# Mutating a minibinder at its interface with PhnH

The target was the phosphonate C-P lyase system protein PhnH, from Gammaproteobacteria.

Target sequence: MTTTAQTVTAVALDGLCDGFADSTHQAQQVFRRVLAAMAEPGTVHSLEPGNAPAPLSSAAYQICLALLDQETPLWLQPELASAAVVNSLRFHCGCGIAHRSDKAAFALITANGDCSLAAFNQGTFEYPDRSATVIVEVRGLDAERGENCGEERSELVLEGPGIRQQRRVRIDGFDAGWMQRLADNHASFPCGVDLILTCGNQLMALPRTTRATLIGQEH

Starting binder sequence: MSREEEKEELKEILREELEELVEIVSRLAGADREELEELLEEVIESGFDLGPAAEFLAKAGEYGFEAGINLSFFWRFFKRIYPLMN

The two are predicted to dock like this:
Amino acid sequence: MTTTAQTVTAVALDGLCDGFADSTHQAQQVFRRVLAAMAEPGTVHSLEPGNAPAPLSSAAYQICLALLDQETPLWLQPELASAAVVNSLRFHCGCGIAHRSDKAAFALITANGDCSLAAFNQGTFEYPDRSATVIVEVRGLDAERGENCGEERSELVLEGPGIRQQRRVRIDGFDAGWMQRLADNHASFPCGVDLILTCGNQLMALPRTTRATLIGQEH
Amino acid sequence: MSREEEKEELKEILREELEELVEIVSRLAGADREELEELLEEVIESGFDLGPAAEFLAKAGEYGFEAGINLSFFWRFFKRIYPLMN
């Protein structure tokens, strides 16, 4: 079960993306960034650059490598479920692929998809923390202004635990439908899901307790 | 690096992350830093035994959630490191 099986697996899977080279320290660094992001929602954190199986961002892949295991079923939006993604995550994390979104511990989706957050495991009033963590690939997280000059970005004001008063953030890929999804998720407290937004090697967290409003709406 | 040195490095990594968890959770409303520090001390004194660690992580998670932040994923990091230390 040991050497021979590992050798065959490592050689036989075309398109398999490498996992962490130094699993303990790399997982530690990713974990620390996720913790900081959850504790201060809306702050953008960078991970070390790394390869990822297309079409996942490096940040999404690293978060999965750090947090998934055989006890965390993963649901994948079809557009992200390439053979490379599925094979790499199953090989390195040992996670099962959930066929139903409401049975997943983690989900990978894109912001431009039609996935309702209510379709994921919301937890219960007794155990609201037994809910899904939903990783959402977005087109950009605004820590830089160079390439995103203009009005295409969603600018949000965030409030809630971990935010002194208000925090302004810009997220490419969130549309008006996302404001409703975030509002519904927040209104479901203590139930709901927590979001980790990813783009490139960057991440930002939006827990269910974070209120988000779109800037520049009339009225 | 010897096996014993690797185990000591892993314990140091875990200690660092548990201390960081105490720092973050202690800043949350309603959290009792002294209690968290006492529970962490029990983890360290036990040599990171599963029982004291589970109690510490459960309490930290409870404080996190009461303040509106779900920290249950922290258990995933502990589970990754713990088997390698033994």
């Amino acid at each position: 079960m040991t050497t021979t099986a590992q050798t065959v697996t490592a050689v036989a899977l075309d398109g398999l993306c490498d996992g962490f080279a130094d699993s303990t320290h790399q997982a530690q660094q990713v974990f620390r960034r996720v913790l900081a992001a959850m504790a201060e929602p809306g702050t953008v954190h960078s991970l070390e650059p790394g390869n990822a199986p297309a079409p996942l961002s490096s940040a999404a892949y690293q978060i999965c490598l750090a947090l998934l295991d055989q006890e965390t079923p993963l649901w994948l939006q079809p557009e992200l479920a390439s053979a490379a993604v599925v094979n790499s995550l199953r090989f390195h994390c040992g996670c099962g692929i959930a066929h139903r979104s409401d049975k997943a511990a983690f989900a990978l989706i894109t912001a431009n998809g039609d996935c309702s957050l209510a379709a994921f495991n919301q937890g219960t009033f007794e155990y609201p923390d037994r809910s899904a963590t939903v990783i959402v690939e977005v087109r950009g997280l605004d820590a830089e202004r160079g390439e995103n000059c203009g009005e295409e970005r969603s600018e949000l004001v965030l409030e809630g635990p971990g935010i002194r008063q208000q925090r302004r953030v810009r997220i490419d890929g969130f549309d008006a439908g996302w404001m409703q999804r975030l509002a519904d998720n927040h209104a479901s407290f203590p139930c709901g899901v927590d979001l980790i937004l990813t783009c490139g090697n960057q991440l930002m967290a939006l827990p269910r307790t974070t209120r988000a409003t779109l800037i520049g709406q009339e009225h | 690096m010897s096996r014993e040195e690797e185990k000591e490095e892993l314990k140091e990594i875990l200690r660092e992350e548990l201390e960081e968890l105490v720092e973050i959770v202690s800043r949350l409303a309603g959290a009792d830093r002294e209690e968290l520090e006492e529970l962490l001390e029990e983890v360290i004194e036990s040599g990171f035994d599963l029982g004291p660690a589970a109690e510490f992580l459960a309490k930290a998670g409870e404080y996190g959630f009461e303040a509106g932040i779900n920290l249950s994923f922290f258990w995933r990091f502990f589970k990754r490191i713990y088997p390698l230390m033994n």

All structures and changes in binding described here were predicted by computer, with nothing measured in the lab.

## The contact faces of the binder's helices

The first round put serine in place of Phe77, whose ring reached from helix 4 of the binder to the target's Ala27, Gln28 and Phe31. The modelled interaction got weaker. Serine touched only Phe31, which suggested that a small polar side chain could not cover this surface. The starting design remained the running best.

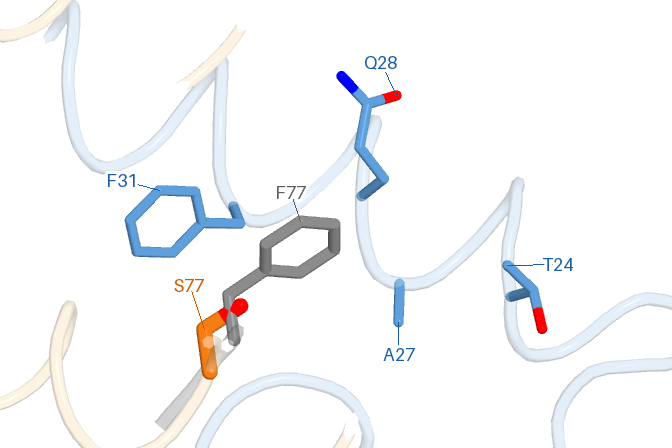
Serine (orange) in place of binder Phe77 (gray), with target Thr24, Ala27, Gln28 and Phe31 in blue. Each close-up shows one of several predicted models, with close polar atoms joined by dashes; the description keeps to bonds found in a majority of the models.

Round 2 tried methionine in place of Glu17 and alanine in place of Ile24, both on binder helix 1. The glutamate had hydrogen-bonded to target Gln28 and formed a salt bridge with Arg32, while the isoleucine rested on target Leu35. Predicted affinity was about the same, and neither mutation was kept. Methionine lay against target Gln28, Phe31 and Arg32, alanine still reached Leu35, and binder Glu20 took over the salt bridge, perhaps offsetting the losses.

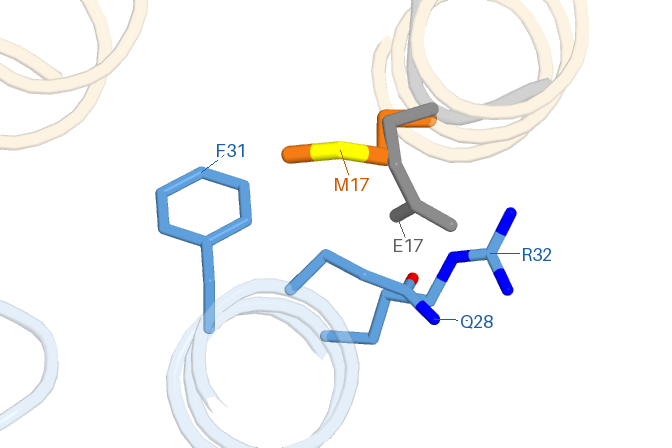
Methionine in place of binder Glu17, beside target Gln28, Phe31 and Arg32.

Next came serine in place of Phe65 and alanine in place of Ile81. The phenylalanine, on helix 3, had nestled among the target's loop residues Pro128, Phe189 and Pro190, and the isoleucine had touched target Thr24. This was a far poorer predicted binder, with no reliable placement on the target. Losing a ring from that nonpolar patch was a plausible cause, though the two mutations could not be separated.

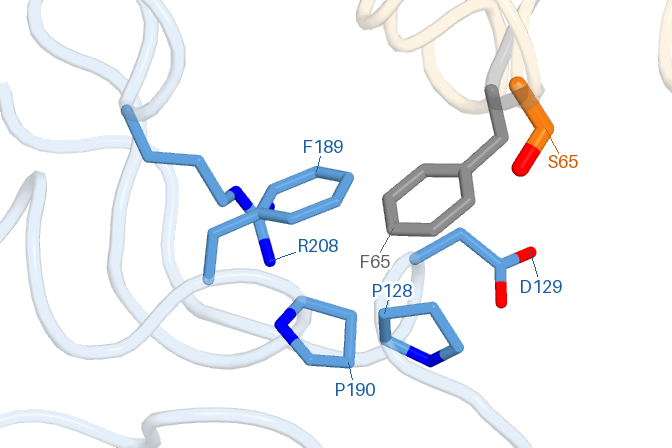
Serine in place of binder Phe65, with target Pro128, Phe189 and Pro190.

Round 4 combined aspartate in place of Glu16, which had hydrogen-bonded to target Gln28, with proline in place of Ser72, which had grazed target Asp129. The pair came out behind in the prediction. The shorter aspartate lost the hydrogen bond and only brushed target Arg32. Proline still grazed Asp129, but the contacts of nearby binder Ile69, Phe73 and Arg76 shifted, so its rigid ring may also have disturbed the start of helix 4.

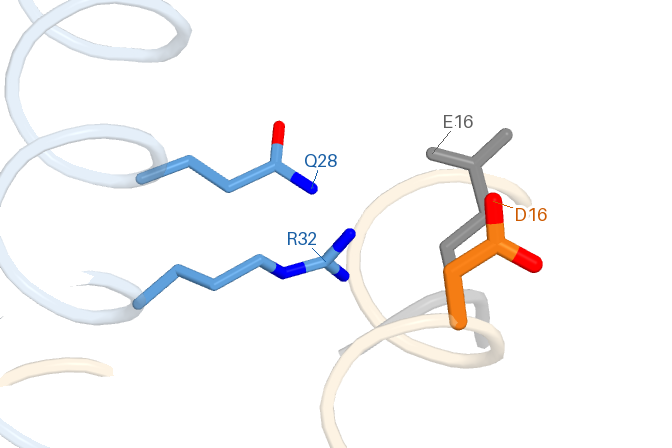
Aspartate in place of binder Glu16, near target Gln28 and Arg32.

In round 5, lysine went in place of Glu20 and arginine in place of Lys79. The glutamate had scarcely reached target Leu35, whereas Lys79 formed salt bridges with target Asp69 and Glu71. Predicted affinity was lower. Arginine kept both bridges, and Lys20 found no lasting partner. Reversing a charge near target Arg32 may have been unfavorable, but the contacts did not settle the cause.

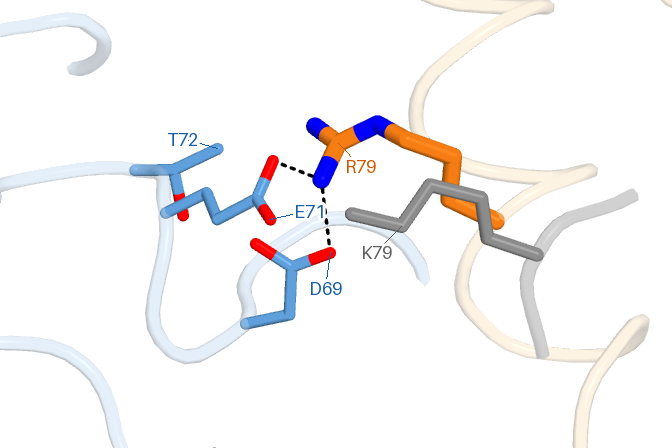
Arginine in place of binder Lys79, with target Asp69, Glu71 and Thr72.

## Contacts along the target's loops

Round 6 introduced valine in place of Leu10, which had leaned on target Thr24, and lysine in place of Arg80. From helix 4, the arginine had touched target Ala27 and Ala66 and hydrogen-bonded to the backbone of Leu65 and Ala66. The modelled interaction got stronger, and both mutations entered the running best. Valine only skimmed Thr24, while lysine bonded to the backbone of target Leu65 and Leu68. Its amino group may have suited the carbonyls exposed where that target helix ended, although either mutation could have contributed.

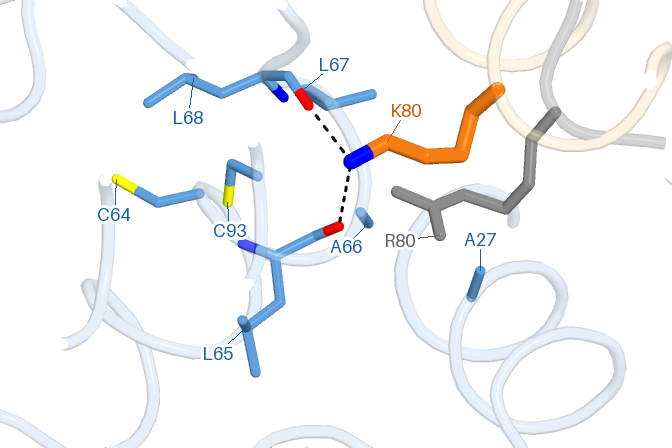
Lysine in place of binder Arg80, with target Ala27, Leu65, Ala66 and Leu68.

Valine in place of Lys80, the donor of those backbone hydrogen bonds, was the sole mutation of round 7. It gave a poorer predicted binder. Valine made just a glancing contact with target Ala66, implying that the position needed a longer side chain with a hydrogen-bonding tip.

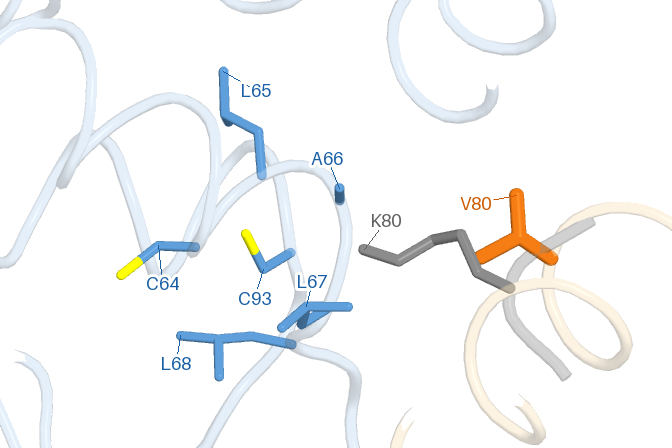
Valine in place of binder Lys80, beside the target stretch from Cys64 to Leu68.

Round 8 put arginine in place of both Lys79, by then paired with target Glu71, and Lys80, bonded to target Leu65 and Leu68. The design came out behind in the prediction. Arg79 bridged to target Asp69 and Glu71, but binder Arg76 lost its bridges to the same residues, and Arg80 kept only the bond to Leu65. The clustered arginines may have crowded one another or competed for partners.

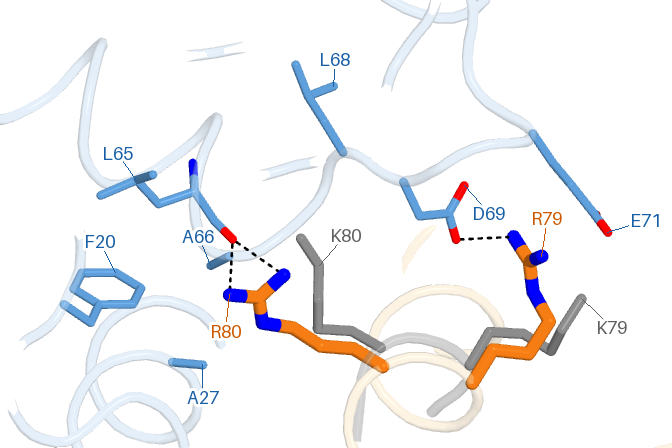
Arginine in place of binder Lys79 and Lys80, with target Leu65, Leu68, Asp69 and Glu71.

The next round placed tyrosine in place of both Glu17 and Phe65. The glutamate had engaged target Gln28, Phe31 and Arg32, and the phenylalanine sat among target Pro128, Asp129, Phe189, Pro190 and Arg208. Predicted affinity was far lower, and the complex was too uncertain for contacts to be read. An added hydroxyl may not have fitted among the loops, or a bulky ring may have been too much at position 17.

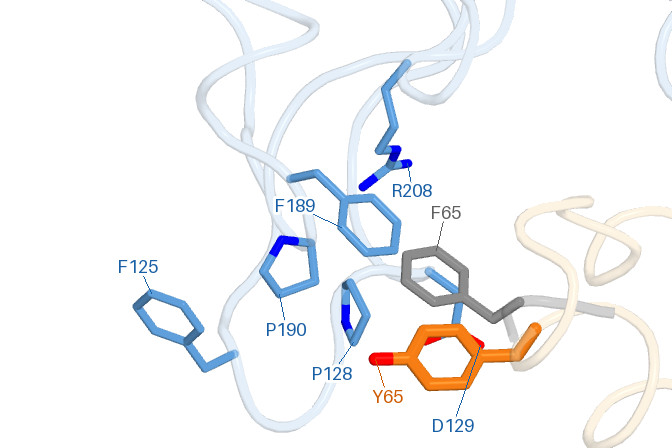
Tyrosine in place of binder Phe65, among target Pro128, Asp129, Phe189, Pro190 and Arg208.

## Helix 1 opposite target Gln28

Round 10 tested methionine in place of Ile13, which had rested against target Thr24 and Gln28. The modelled interaction weakened. Methionine kept Gln28 but exchanged Thr24 for target His25, and binder Glu16 lost its hydrogen bond to Gln28. Isoleucine, which branches close to the backbone, may have held this region in position better than a long, flexible chain did.

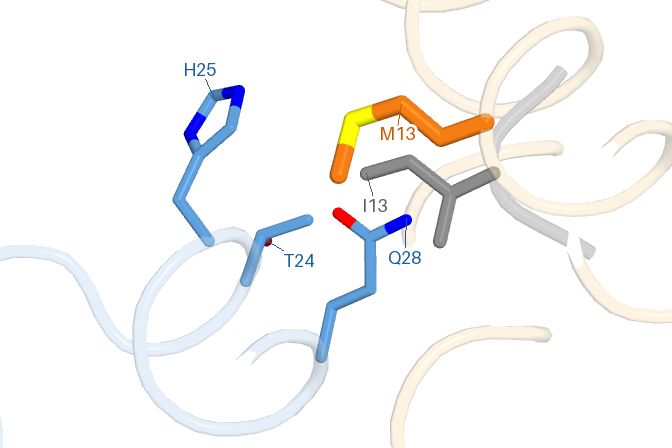
Methionine in place of binder Ile13, facing target Thr24, His25 and Gln28.

Leucine in place of Ile13 followed, together with serine in place of Lys80. These positions had supplied, respectively, the packing against target Thr24 and Gln28 and the bonds to target Leu65 and Leu68. The result was a much poorer predicted binder. Like methionine, leucine shifted to target His25, and although it gained a backbone hydrogen bond with Gln28, the bond from binder Glu16 again disappeared. Serine made no consistent contact, so losses at both sites probably added up.

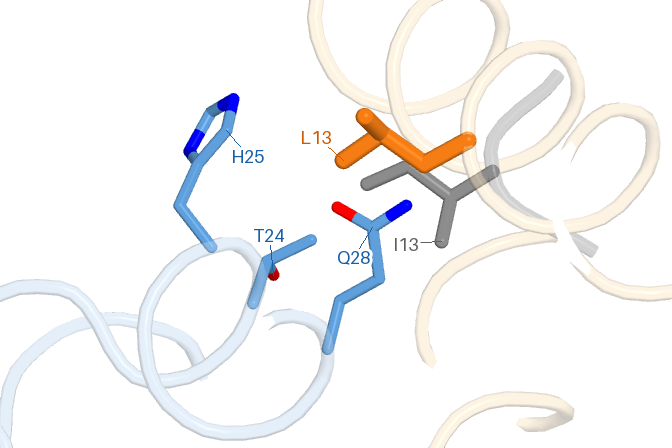
Leucine in place of binder Ile13, with target Thr24, His25 and Gln28.

## The C-terminal end of helix 4

Round 12 put lysine in place of Leu84, which had only brushed target Thr24. Predicted affinity was higher, and the mutation joined the running best. Lysine hydrogen-bonded to target Ser23 and Thr24, with no contacts changing elsewhere. These small hydroxyl-bearing residues apparently suited a polar partner better than a hydrocarbon one.

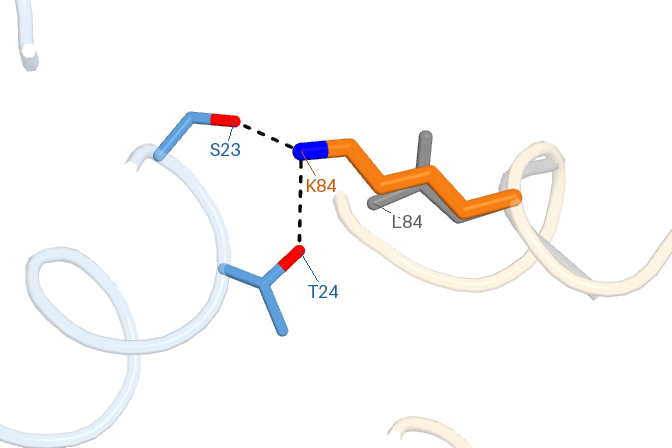
Lysine in place of binder Leu84, next to target Ser23 and Thr24.

Glutamine in place of Ile81 and alanine in place of Pro83 made up round 13. In the running best, neither old residue had a persistent contact with the target. The pair came out ahead in the prediction and was carried forward. Glutamine lay against target Thr24 and hydrogen-bonded to its backbone. Alanine made no steady contact, but removing a proline may have regularized the helix, so the gain could have come from either mutation.

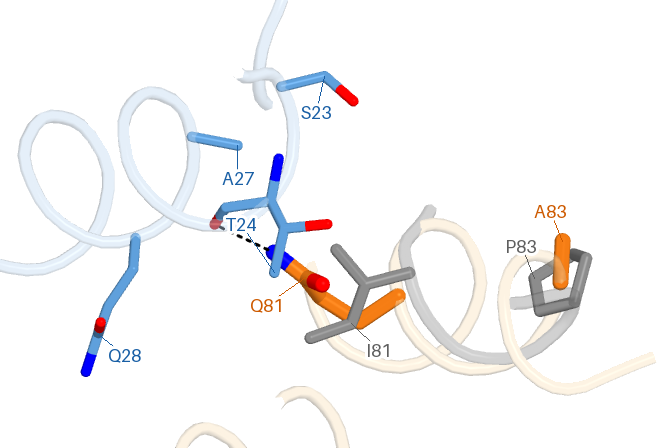
Glutamine in place of binder Ile81 and alanine in place of Pro83, with target Ser23, Thr24, Ala27 and Gln28.

Round 14 isolated arginine in place of Lys79, the salt-bridge partner of target Glu71. The modelled interaction was essentially unchanged, and lysine stayed. Arginine formed the same bridge, suggesting that either positive side chain could serve. This hinted that the setbacks of rounds 5 and 8 involved the accompanying mutations, although the binder had changed since then.

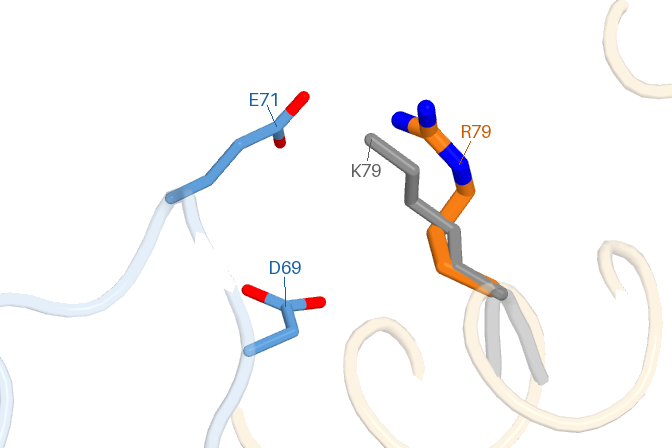
Arginine in place of binder Lys79, opposite target Asp69 and Glu71.

## Nonpolar positions on helices 1 and 4

In round 15, valine went in place of Ile13, which touched target Thr24 and Gln28, and phenylalanine in place of Leu21, which by then had no stable target contact. This made a better predicted binder, and it became the running best. Valine preserved both of isoleucine's contacts, and phenylalanine reached target Leu35. The larger ring plausibly added nonpolar packing while valine retained the branching near the backbone, but neither was tested alone.

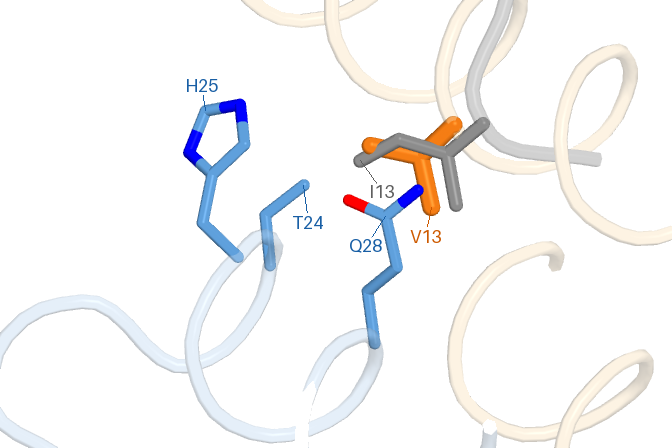
Valine in place of binder Ile13, beside target Thr24, His25 and Gln28.

Round 16 paired serine in place of Val10, lightly touching target Thr24, with leucine in place of Val13, seated against target Thr24 and Gln28. The modelled interaction got far weaker, and no dependable arrangement of the complex emerged. Leucine at position 13 had now featured in two large losses, consistent with a preference for isoleucine or valine, though it had a companion mutation each time.

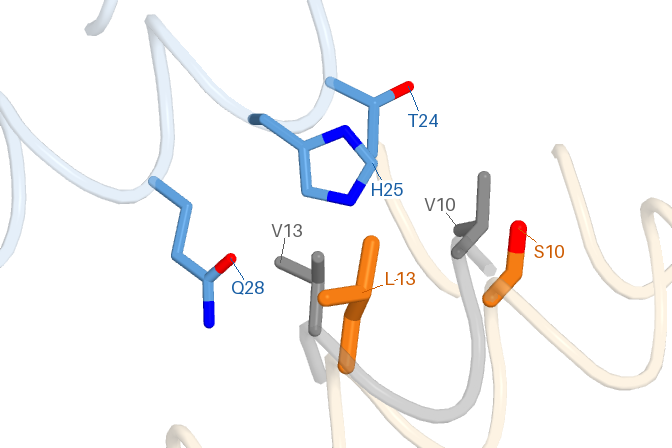
Leucine in place of binder Val13 and serine in place of Val10, with target Thr24, His25 and Gln28.

Isoleucine in place of Phe74 and tyrosine in place of Phe77 came next. Both old rings had pressed against target Phe31, and Phe77 also met target Ala27 and Gln28. Predicted affinity was lower. The new side chains kept the same partners, so the contacts explained little, although binder Gln81 lost its packing against target Thr24. A partly buried hydroxyl or the loss of an aromatic ring may have carried a cost.

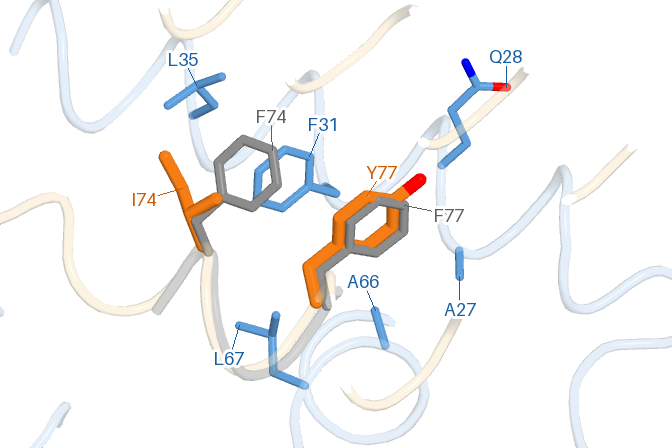
Tyrosine in place of binder Phe77 and isoleucine in place of Phe74, around target Ala27, Gln28 and Phe31.

Round 18 tried phenylalanine in place of Leu18, on helix 1, and glutamate in place of Gly51, on helix 3. Neither old residue had been in regular contact with the target. The design came out about level in the prediction and was not kept. The new residues did not engage the target either, which probably explained the lack of change.

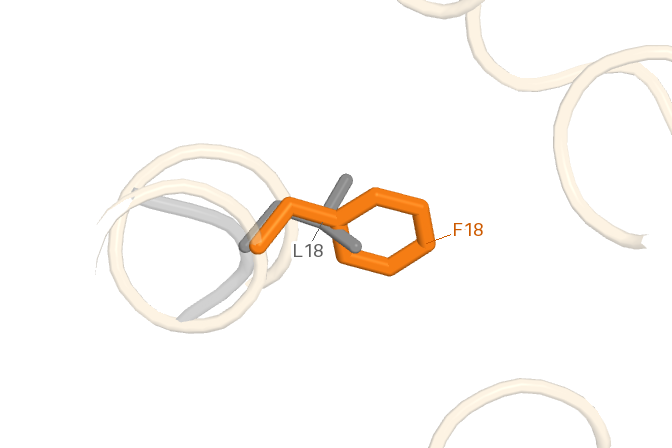
Phenylalanine in place of binder Leu18, with no target residue near enough to be drawn.

## The whole interface

The best design overall came from round 15 and was a far better predicted binder than the start, with a confidently modelled interface. It carried valine in place of both Leu10 and Ile13, phenylalanine in place of Leu21, lysine in place of both Arg80 and Leu84, glutamine in place of Ile81 and alanine in place of Pro83.

Final binder sequence: MSREEEKEEVKEVLREELEEFVEIVSRLAGADREELEELLEEVIESGFDLGPAAEFLAKAGEYGFEAGINLSFFWRFFKKQYAKMN

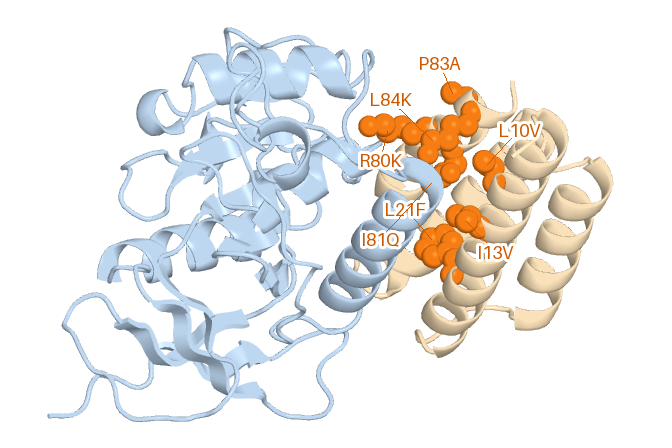
The final complex, with the target in pale blue, the binder in pale orange and the side chains that differ from the start as orange spheres.

The predictions favored a nonpolar center, with binder Phe73, Phe74 and Phe77 gathered around target Phe31, and binder Phe21 and Ile24 against target Leu35. Binder Phe65 covered a second patch at target Pro128, Phe189 and Pro190. At binder position 13, valine or isoleucine suited target Thr24 and Gln28.

Around that center, they favored polar side chains long enough to reach their partners. Binder Glu16 and Glu17 met target Gln28, with Glu17 also pairing with target Arg32, while positive charges at binder positions 76 and 79 faced the acidic loop bearing target Asp69 and Glu71. Binder Lys80 bonded to the backbone of target Leu65 and Leu68, and binder Gln81 and Lys84 supplied hydrogen bonds around target Ser23 and Thr24.

The predictions argued against serine at binder position 77, short side chains at 80 and methionine at 13. With less certainty, because the mutations came in pairs, they also disfavored replacing Phe65, putting leucine at 13, shortening Glu16, reversing the charge of Glu20 and exchanging the rings at 74 and 77 for isoleucine and tyrosine.